# Side-chain preferences of an antibody Fv against a capsid cement protein

The target is a capsid cement protein from Desulfovibrionaceae, or possibly one domain of it. The modelled site consists of largely hydrophobic strands and neighbouring loops that include several acidic residues.

Target sequence: MPYYESSRVTLIAAETIARASFVKLEADGLKVCGAADTPIGFTELGAQDAGEHVCVRLINSQGTFEARSTGSIATGSLVMLAEGGAVAPHSDGALAVGIALSPADNGDFLQIVPIFDRSAAAGA

Starting Fv: VH: EVQLVQSGAEVKKPGASVKVSCKASGYTFTSYGMHWVRQAPGQGLEWIGGILTEYGVGFYRRKFQGRVTMTADTSTSTVYMELSSLRSEDTAVYYCARGLGEVSMAFDYWGQGTLVTVSS VL: DVQVTQSPSSLSASVGDRVTITCRSSQSYLNMEGIYEFSWYLHKPGKAPQLLIYEVSNRLSGVPDRFSGSGSGTDFTLTISSLQPEDFATYYCQQAINLQATFGQGTKVEIK

Predicted starting complex, target first:
């Protein structure tokens, strides 16, 4: 079963993408996620221009992501998507994208663990 | 061969704390989250919280936030749950349970249970 | 908070009977992968709980195929197609939402 810990792909940016951003893929290429989007993954380095090749860590990859915070986040708390590919403190009713490994204030970077099903038993 | 072996029964007075251990064997400890679930006499199962064993980060059911702490020692493959400010309604059997993965909330292997009795 | 209501609370059945247990959640939740994180457990007194079904309908390896799960939205069902002597136990459903798990109150399946 092809469940694997380091799922990375190279995709073409359709726009400028800030570093440490959640991203989505559309017909014309990779774009930054807004708060209501469903990400395909995450980019650590982003893209300065459309047409750039971007290394994307898919949402089911193992490990942590460095994210940008738009609010006050405590270790062990949930985060949700914010505009610009960033994350916000989770509010009830929203889909959580991860759990924080460190505290952060607005504008800080933090490490998060994505909360998608990465079952090792199911991946066997 | 996956085994979760918990520490023995505890008797505590109200207001005290209890720390229950869960030693894991037979698998890669840091690949799977560990959770604690309790059952009070005559009641159903109640999830208390879990810990991302690779990172040592606990996350808890809201009603336990502030009273429970979960920690992991990767060198001994052991998870601890400490519950403070005990009340009589905390009397229950406490189980540790392994998630199907680091963030999975389905629990495939369980410890034998630890009875914690809170009485004056 | 999320409430998960299980029915019936108990039932009596004979070996060979078809048994259906239902759970209703106060909140429908699909995770980022479009999957309901909904599981079923078997629990016998003096023993640890045992996972049967995860993600609505996936049987854990080693679980007999007489156990099946189904459902969507807020309504989920465990079916035992032909009850065996070892199946007399209490069954719990469990929903997970954003790393928070909630168990139903349980259904005791007793021998008639």
């Amino acid at each position: 079963m092809p469940y694997y810990e380091s799922s990375r792909v190279t995709l073409i940016a359709a726009e400028t993408i800030a570093r440490a951003s959640f991203v989505k893929l559309e017909a014309d290429g990779l774009k930054v996620c807004g708060a209501a989007d469903t990400p395909i993954g995450f980019t650590e380095l982003g893209a300065q221009d459309a047409g750039e090749h971007v290394c994307v860590r898919l949402i089911n990859s193992q490990g942590t992501f460095e994210a940008r915070s738009t609010g006050s986040i405590a270790t062990g708390s949930l985060v949700m998507l914010a505009e610009g590919g960033a994350v916000a403190p989770h509010s009830d009713g929203a889909l959580a994208v991860g759990i924080a490994l460190s505290p952060a204030d607005n504008g800080d970077f933090l490490q998060i663990v994505p909360i998608f099903d990465r079952s090792a038993a199911a991946g066997a | 061969e996956v085994q979760l072996v918990q520490s023995g029964a505890e008797v505590k007075k109200p207001g005290a704390s209890v720390k229950v251990s869960c030693k894991a064997s037979g698998y890669t400890f840091t690949s799977y989250g560990m959770h604690w679930v309790r059952q009070a006499p005559g009641q159903g199962l109640e999830w208390i919280g879990g810990i991302l064993t690779e990172y040592g980060v606990g996350f808890y059911r809201r009603k336990f936030q502030g009273r429970v702490t979960m920690t992991a020692d990767t060198s001994t493959s052991t998870v601890y749950m400490e519950l403070s400010s005990l009340r009589s309604e905390d009397t229950a059997v406490y189980y540790c349970a392994r998630g199907l993965g680091e963030v999975s909330m389905a629990f495939d292997y369980w410890g034998q249970g630890t009875l914690v009795t809170v009485s004056s | 908070d999320v409430q998960v209501t299980q029915s019936p609370s108990s039932l009596s059945a004979s070996v060979g009977d078809r048994v259906t247990i239902t759970c209703r959640s106060s909140q429908s939740y699909l995770n980022m992968e479009g999957i309901y994180e909904f599981s079923w457990y078997l629990h016998k007194p003096g023993k640890a709980p045992q996972l049967l079904i995860y993600e609505v309908s996936n049987r854990l390896s080693g679980v007999p195929d007489r156990f099946s799960g189904s459902g969507s939205g807020t309504d989920f069902t465990l079916t035992i197609s032909s009850l065996q002597p070892e199946d007399f136990a209490t069954y719990y459903c469990q929903q997970a939402i954003n790393l928070q798990a909630t168990f139903g109150q349980g259904t005791k399946v007793e021998i008639k």

All structures and effects described here come from computation, not experiment. Numbering is sequential along each chain rather than by an antibody scheme. The prefixes H: and L: mark the binder's heavy and light chains, and unprefixed residues belong to the target.

Initially, CDR-H2 rests against Thr64, Ile99, Leu101 and Val113, while CDR-H3 meets Ile115 and the backbone around Ala120. CDR-L1 covers Pro39, Leu95, Val97 and Phe116, and CDR-L3 reaches from His90 to Ile115. Each variant is compared with the parent, meaning the best design so far.

## 1. H:Y55H + L:L99M

The predicted effect of H:Y55H + L:L99M on binding is unfavorable. In the parent, H:Tyr55 lies against Thr64, Leu101 and Val113, and L:Leu99 against Ile99 and Ile115. Histidine is smaller and more polar than tyrosine, and methionine more flexible than leucine, so either could loosen these contacts. The variant cannot be placed reliably on the target, and the parent stays.

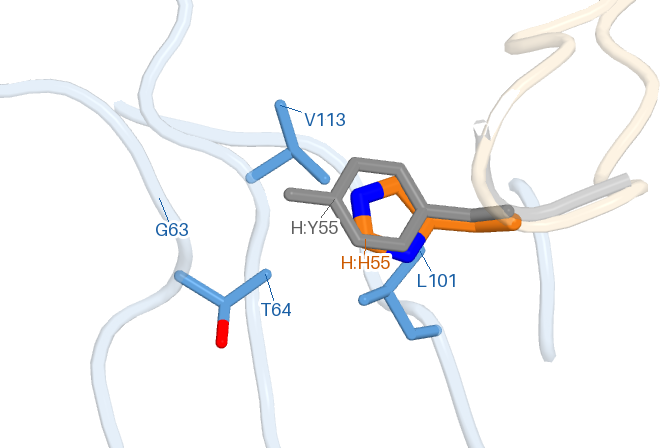
H:Y55H beside Thr64, Leu101 and Val113, with the old side chain in gray, the new in orange and target residues in blue. The close-ups each come from a single predicted structure, whose polar contacts are dashed; only those that persist from model to model count as bonds in the text.

## 2. H:Y55A + L:E55D

Assessed computationally, H:Y55A + L:E55D underperforms the parent. Alanine removes the ring that covers Thr64, Leu101 and Val113. In CDR-L2, aspartate keeps the negative charge that L:Glu55 holds near Asp117. The pair plausibly gives up packing without relieving repulsion, although no dependable pose is available to show this.

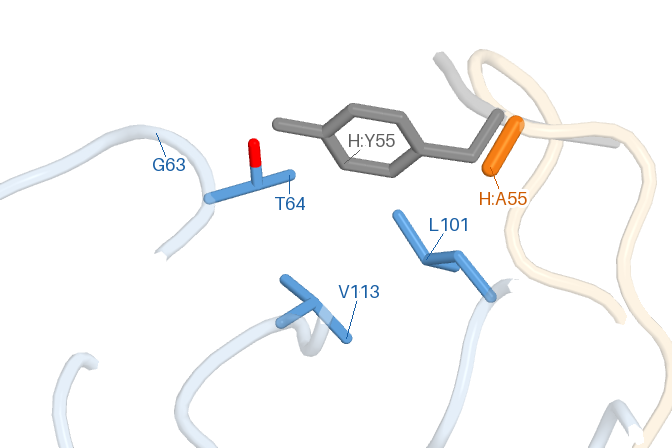
H:Y55A beside Thr64, Leu101 and Val113.

## 3. H:Y32D + L:L99W

With H:Y32D + L:L99W, modelled binding drops. H:Tyr32 of CDR-H1 contacts Ala120, which offers a carboxylate no complementary charge. Tryptophan may also be too large for the place L:Leu99 occupies beside Ile99 and Ile115. The variant's position is uncertain, and neither swap can be blamed alone.

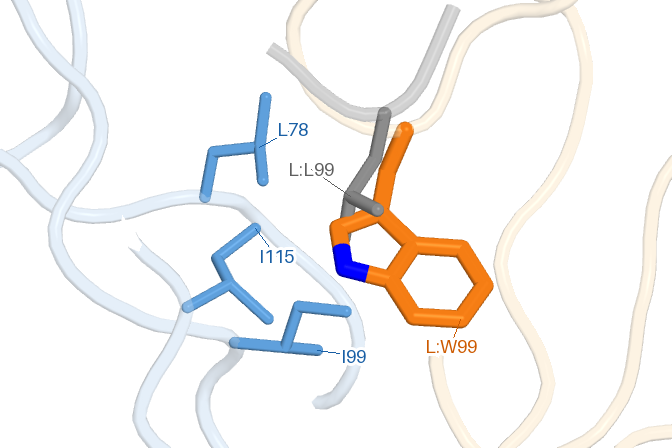
L:L99W with Leu78, Ile99 and Ile115.

## 4. H:G58H + H:V103W

One would expect H:G58H + H:V103W to bind more weakly than the parent. H:Gly58 only grazes Gly76, while H:Val103 of CDR-H3 sits against Ile115. Both swaps add considerable bulk close to the target, so crowding is a reasonable inference, but the modelling yields no trustworthy complex.

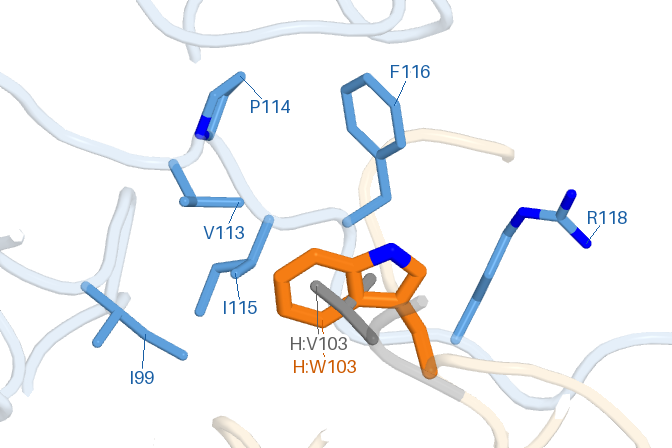
H:V103W with Ile99, Val113, Pro114, Ile115 and Phe116.

## 5. H:Y55L

The computed effect of H:Y55L alone is unfavorable. Leucine preserves hydrophobicity opposite Thr64, Leu101 and Val113 but lacks tyrosine's flat ring and hydroxyl, and no well-defined binding mode emerges. Hydrophobicity by itself thus seems insufficient here. The starting design remains the parent.

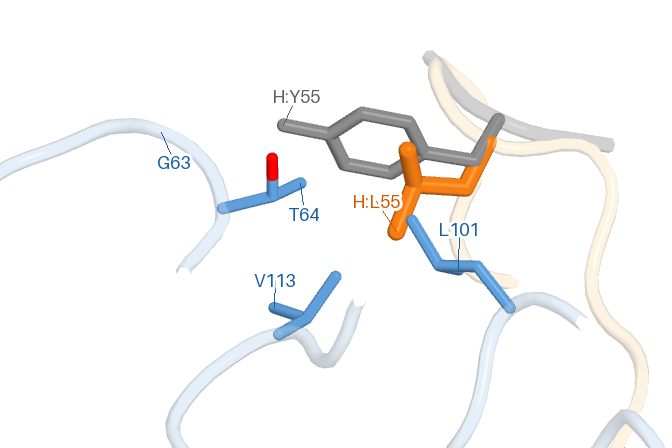
H:Y55L laid onto the earlier design's pose, beside Thr64, Leu101 and Val113.

## 6. L:L30Q + L:M32L + L:E33L

In the predictions, L:L30Q + L:M32L + L:E33L far outperforms the parent. Within CDR-L1, L:Glu33 touches Phe116 but holds its charge near Asp117, whereas L:Leu33 keeps Phe116 and adds Ile59, Asn60 and Arg118. L:Leu32 retains methionine's contacts with Pro39, Leu95 and Val97, trading Phe116 for Ile59. L:Gln30, like the leucine it replaces, merely brushes Leu95. Elsewhere, H:Leu100 gains contact with Ser119, and H:Ser104 hydrogen-bonds to that serine.

Replacing a repelled charge with nonpolar packing is a plausible explanation, though the individual contributions are not separated. All three swaps are carried forward.

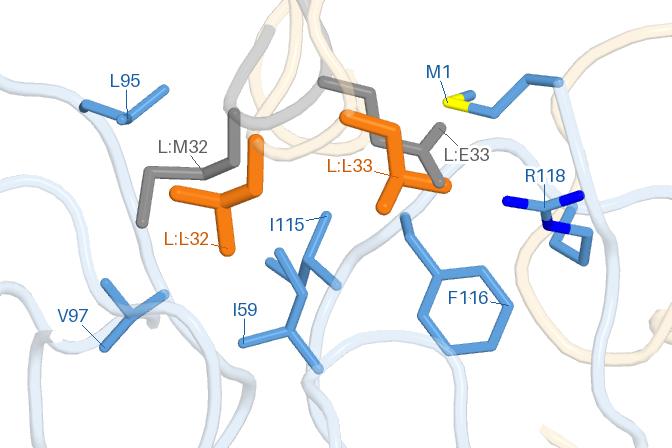
L:M32L + L:E33L with Ile59, Leu95, Val97, Phe116 and Arg118.

## 7. H:G56K + H:V103T

With H:G56K + H:V103T, predicted binding rises. Neither H:Gly56 nor H:Lys56 has a lasting target contact. In the current parent, H:Val103 only skims Val113, Pro114 and Phe116, while threonine, similar in shape but bearing a hydroxyl, settles against Ile115.

The wider interface also shifts. H:Val57 exchanges Thr75 for Ile99, L:Ile97 and L:Asn98 take over from L:Tyr29 against Leu95, and the bond from H:Ser104 to Ser119 disappears. Both swaps pass into the new parent.

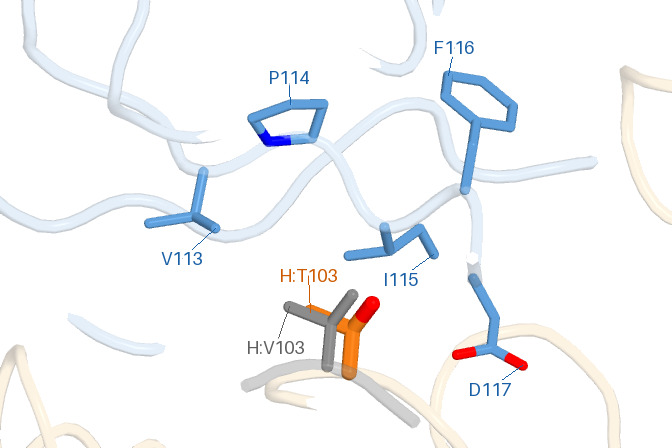
H:V103T beside the target segment from Val113 to Asp117.

## 8. H:T103V

The reversion H:T103V is expected to bind more weakly than the parent. Valine still meets Ile115, but it also presses a nonpolar group against Asp117, where a hydroxyl is probably the better neighbour. Leu95 regains L:Tyr29 and loses L:Ile97 and L:Asn98. Because H:Lys56 is unchanged, this comparison isolates a benefit from threonine, which is retained.

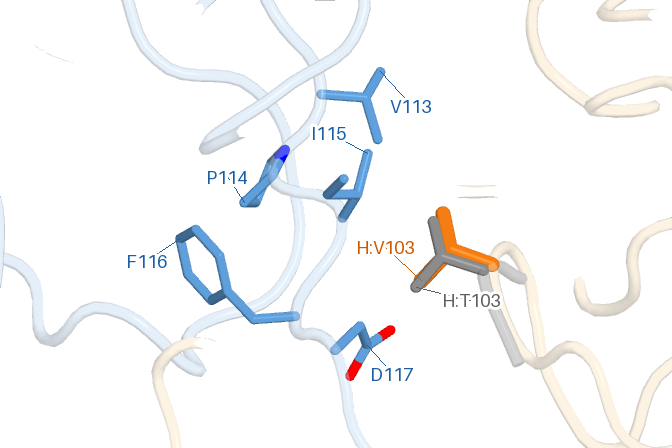
H:T103V beside the target segment from Val113 to Asp117.

## 9. L:Q30V

The predicted effect of L:Q30V is strongly unfavorable. Both side chains make only glancing contact with Leu95, and the one loss elsewhere is between L:Ile97 and Leu95. The contacts do not readily explain so large a change. A branched, nonpolar residue might alter the shape or solvation of CDR-L1, but this is conjecture.

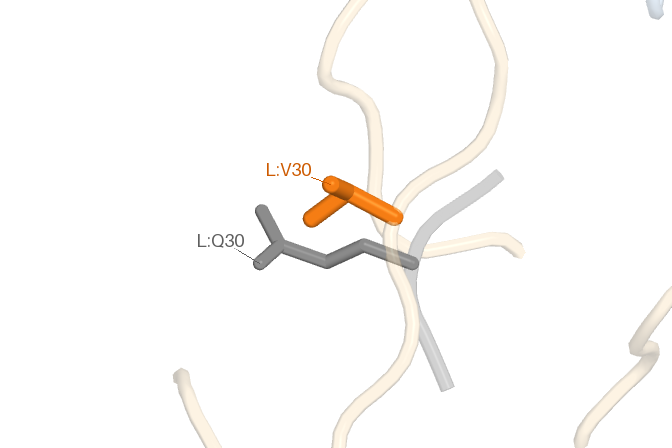
L:Q30V, with no target residue close enough to be drawn.

## 10. L:N98F + L:L99F

As modelled, L:N98F + L:L99F falls far below the parent. L:Asn98 of CDR-L3 hydrogen-bonds to His90 and to the backbone of Ala94 and Ala96, interactions that a phenylalanine side chain cannot reproduce. The second ring may fit poorly where L:Leu99 meets Ile99 and Ile115. Both explanations rest on the parent's structure, since the variant has no reliable placement.

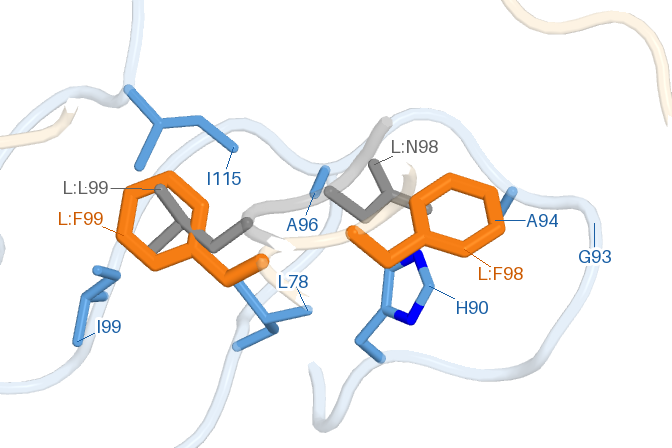
L:N98F + L:L99F with His90, Ala94, Ala96, Ile99 and Ile115.

## 11. H:T103Y

With H:T103Y, computed binding drops sharply. Tyrosine contacts Val113 instead of Ile115, and the disturbance reaches the light chain: L:Leu32 leaves Pro39, and L:Ile97 and L:Asn98 leave Leu95. A large ring seems to displace the binder, which agrees with the tryptophan-containing variant 4.

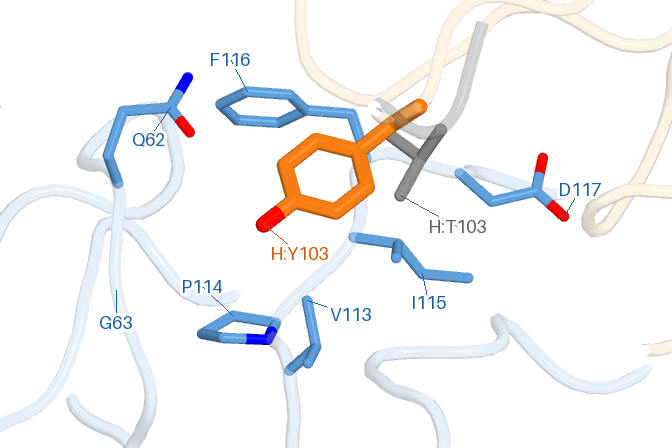
H:T103Y with Gln62, Gly63 and the segment from Val113 to Asp117.

## 12. L:L33F + L:E55S

One would expect L:L33F + L:E55S to bind much more weakly than the parent. L:Phe33 keeps Ile59 and Phe116 and adds Asn60, while L:Ser55 removes a negative charge near Asp117 and touches Ala120. Locally both look helpful, yet L:Leu32 loses Val97, and Leu95 exchanges L:Ile97 and L:Asn98 for L:Tyr29. These neighbouring losses may outweigh the local gains, and either swap could be responsible.

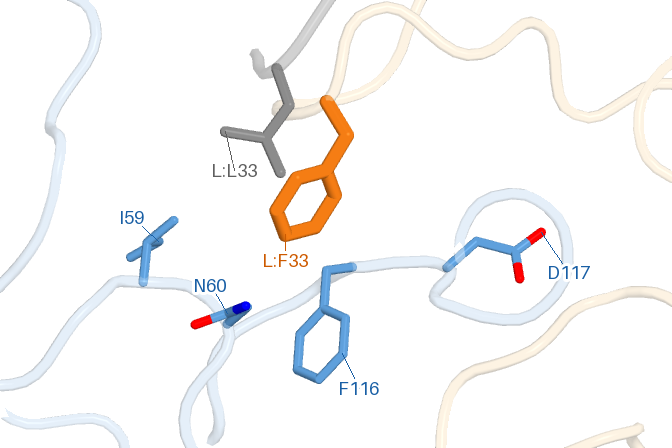
L:L33F with Ile59, Asn60, Phe116 and Asp117.

## 13. H:V57M + H:F59L

H:V57M + H:F59L is predicted to underperform the parent by a wide margin. H:Val57 spans Ile99 and Leu101, whereas methionine keeps Leu101 but abandons Ile99 for Gly76. H:Leu59 still reaches Ile99, with a smaller side chain than phenylalanine. H:Leu52 also loses Val113, and L:Ile97 loses Leu95. Although both swaps preserve hydrophobicity, together they appear to spoil the fit of CDR-H2 against the strands.

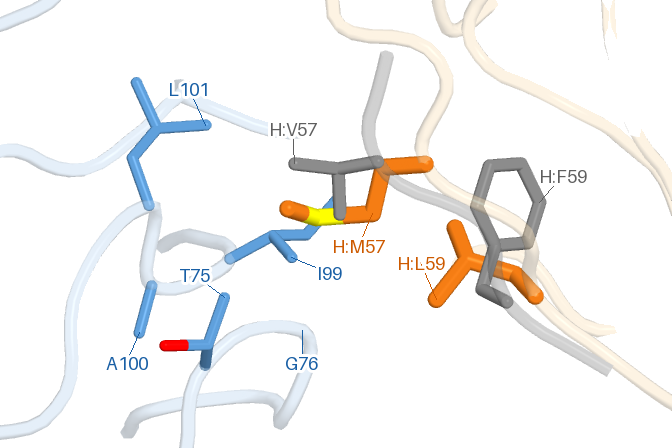
H:V57M + H:F59L with Thr75, Gly76, Ile99 and Leu101.

## 14. H:Y55R + L:I97V

With H:Y55R + L:I97V, modelled binding falls steeply. Arginine retains Leu101 and Val113 but loses Thr64, and it brings a charge to a mostly nonpolar patch. L:Val97, one carbon smaller than isoleucine, no longer holds Leu95. Either change could account for the decline, and the parent is kept.

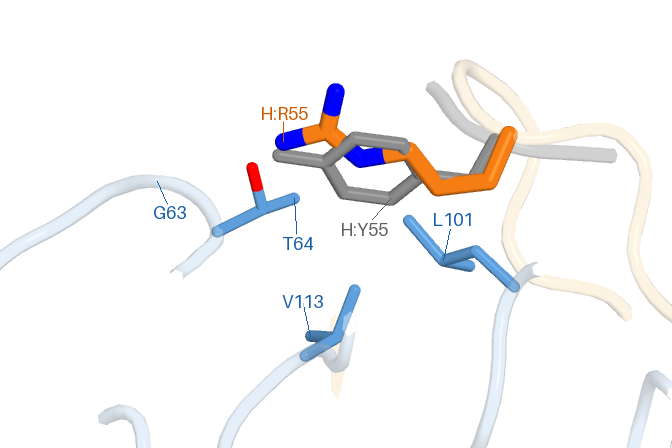
H:Y55R beside Thr64, Leu101 and Val113.

## 15. L:Q100N

The computed effect of L:Q100N on binding is favorable. Neither amide maintains contact with the target, but the adjacent L:Leu99 now reaches Leu78. The shorter side chain may act indirectly by adjusting CDR-L3. This swap is carried forward.

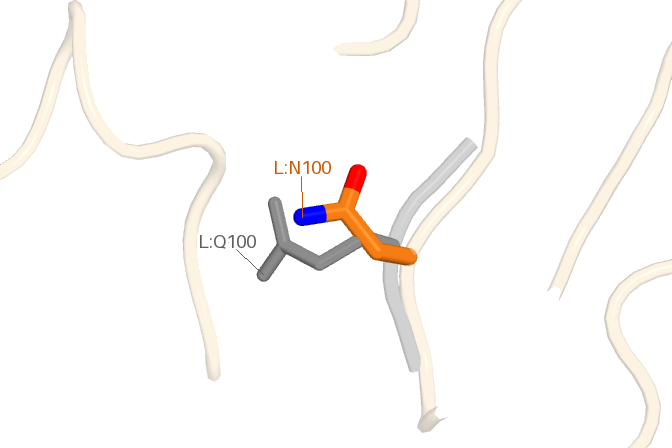
L:Q100N, with no target residue near enough to be shown.

## The resulting design and the target's preferences

Variant 15 is the best overall, with a confidently modelled interface and far better predicted binding than the start. It carries H:G56K + H:V103T + L:L30Q + L:M32L + L:E33L + L:Q100N.

Final Fv: VH: EVQLVQSGAEVKKPGASVKVSCKASGYTFTSYGMHWVRQAPGQGLEWIGGILTEYKVGFYRRKFQGRVTMTADTSTSTVYMELSSLRSEDTAVYYCARGLGETSMAFDYWGQGTLVTVSS VL: DVQVTQSPSSLSASVGDRVTITCRSSQSYQNLLGIYEFSWYLHKPGKAPQLLIYEVSNRLSGVPDRFSGSGSGTDFTLTISSLQPEDFATYYCQQAINLNATFGQGTKVEIK

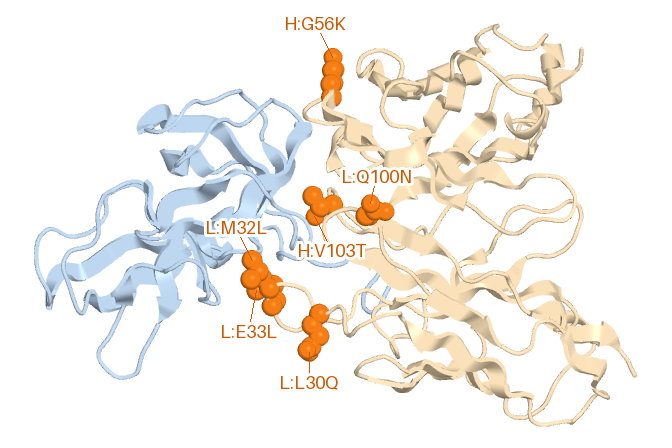
The whole final complex, with the target in pale blue, the binder in pale orange and side chains that differ from the start as orange spheres.

The predictions favor closely fitted hydrophobic coverage of this site. On the heavy chain, that means aromatic H:Tyr55 over Thr64, Leu101 and Val113, supported by H:Leu52, with H:Val57 and H:Phe59 at Ile99. On the light chain, it means aliphatic residues: L:Leu32 and L:Leu33 across Pro39, Ile59, Leu95, Val97 and Phe116, L:Ile97 on Leu95, and L:Leu99 among Leu78, Ile99 and Ile115.

Polar groups are favored where they have partners. Small H:Thr103 meets Ile115 and, in the final model, hydrogen-bonds to Asp117, while L:Asn98 engages His90 and the nearby backbone. The salt bridge from H:Arg62 to Asp92 and the backbone bond from H:Leu100 to Ala120 persist, though no swap tests them. L:Gln30 and L:Asn100 are preferred despite little or no direct contact, and the value of H:Lys56 is unresolved.

The predictions argue against replacing H:Tyr55, exchanging H:Thr103 for a large ring, or changing L:Gln30 to valine. With less certainty, because the swaps come in pairs, they also discourage aromatic replacements for L:Leu33, L:Asn98 and L:Leu99, and reshaping H:Val57 and H:Phe59. Restoring L:Glu33 beside Asp117 is probably best avoided as well.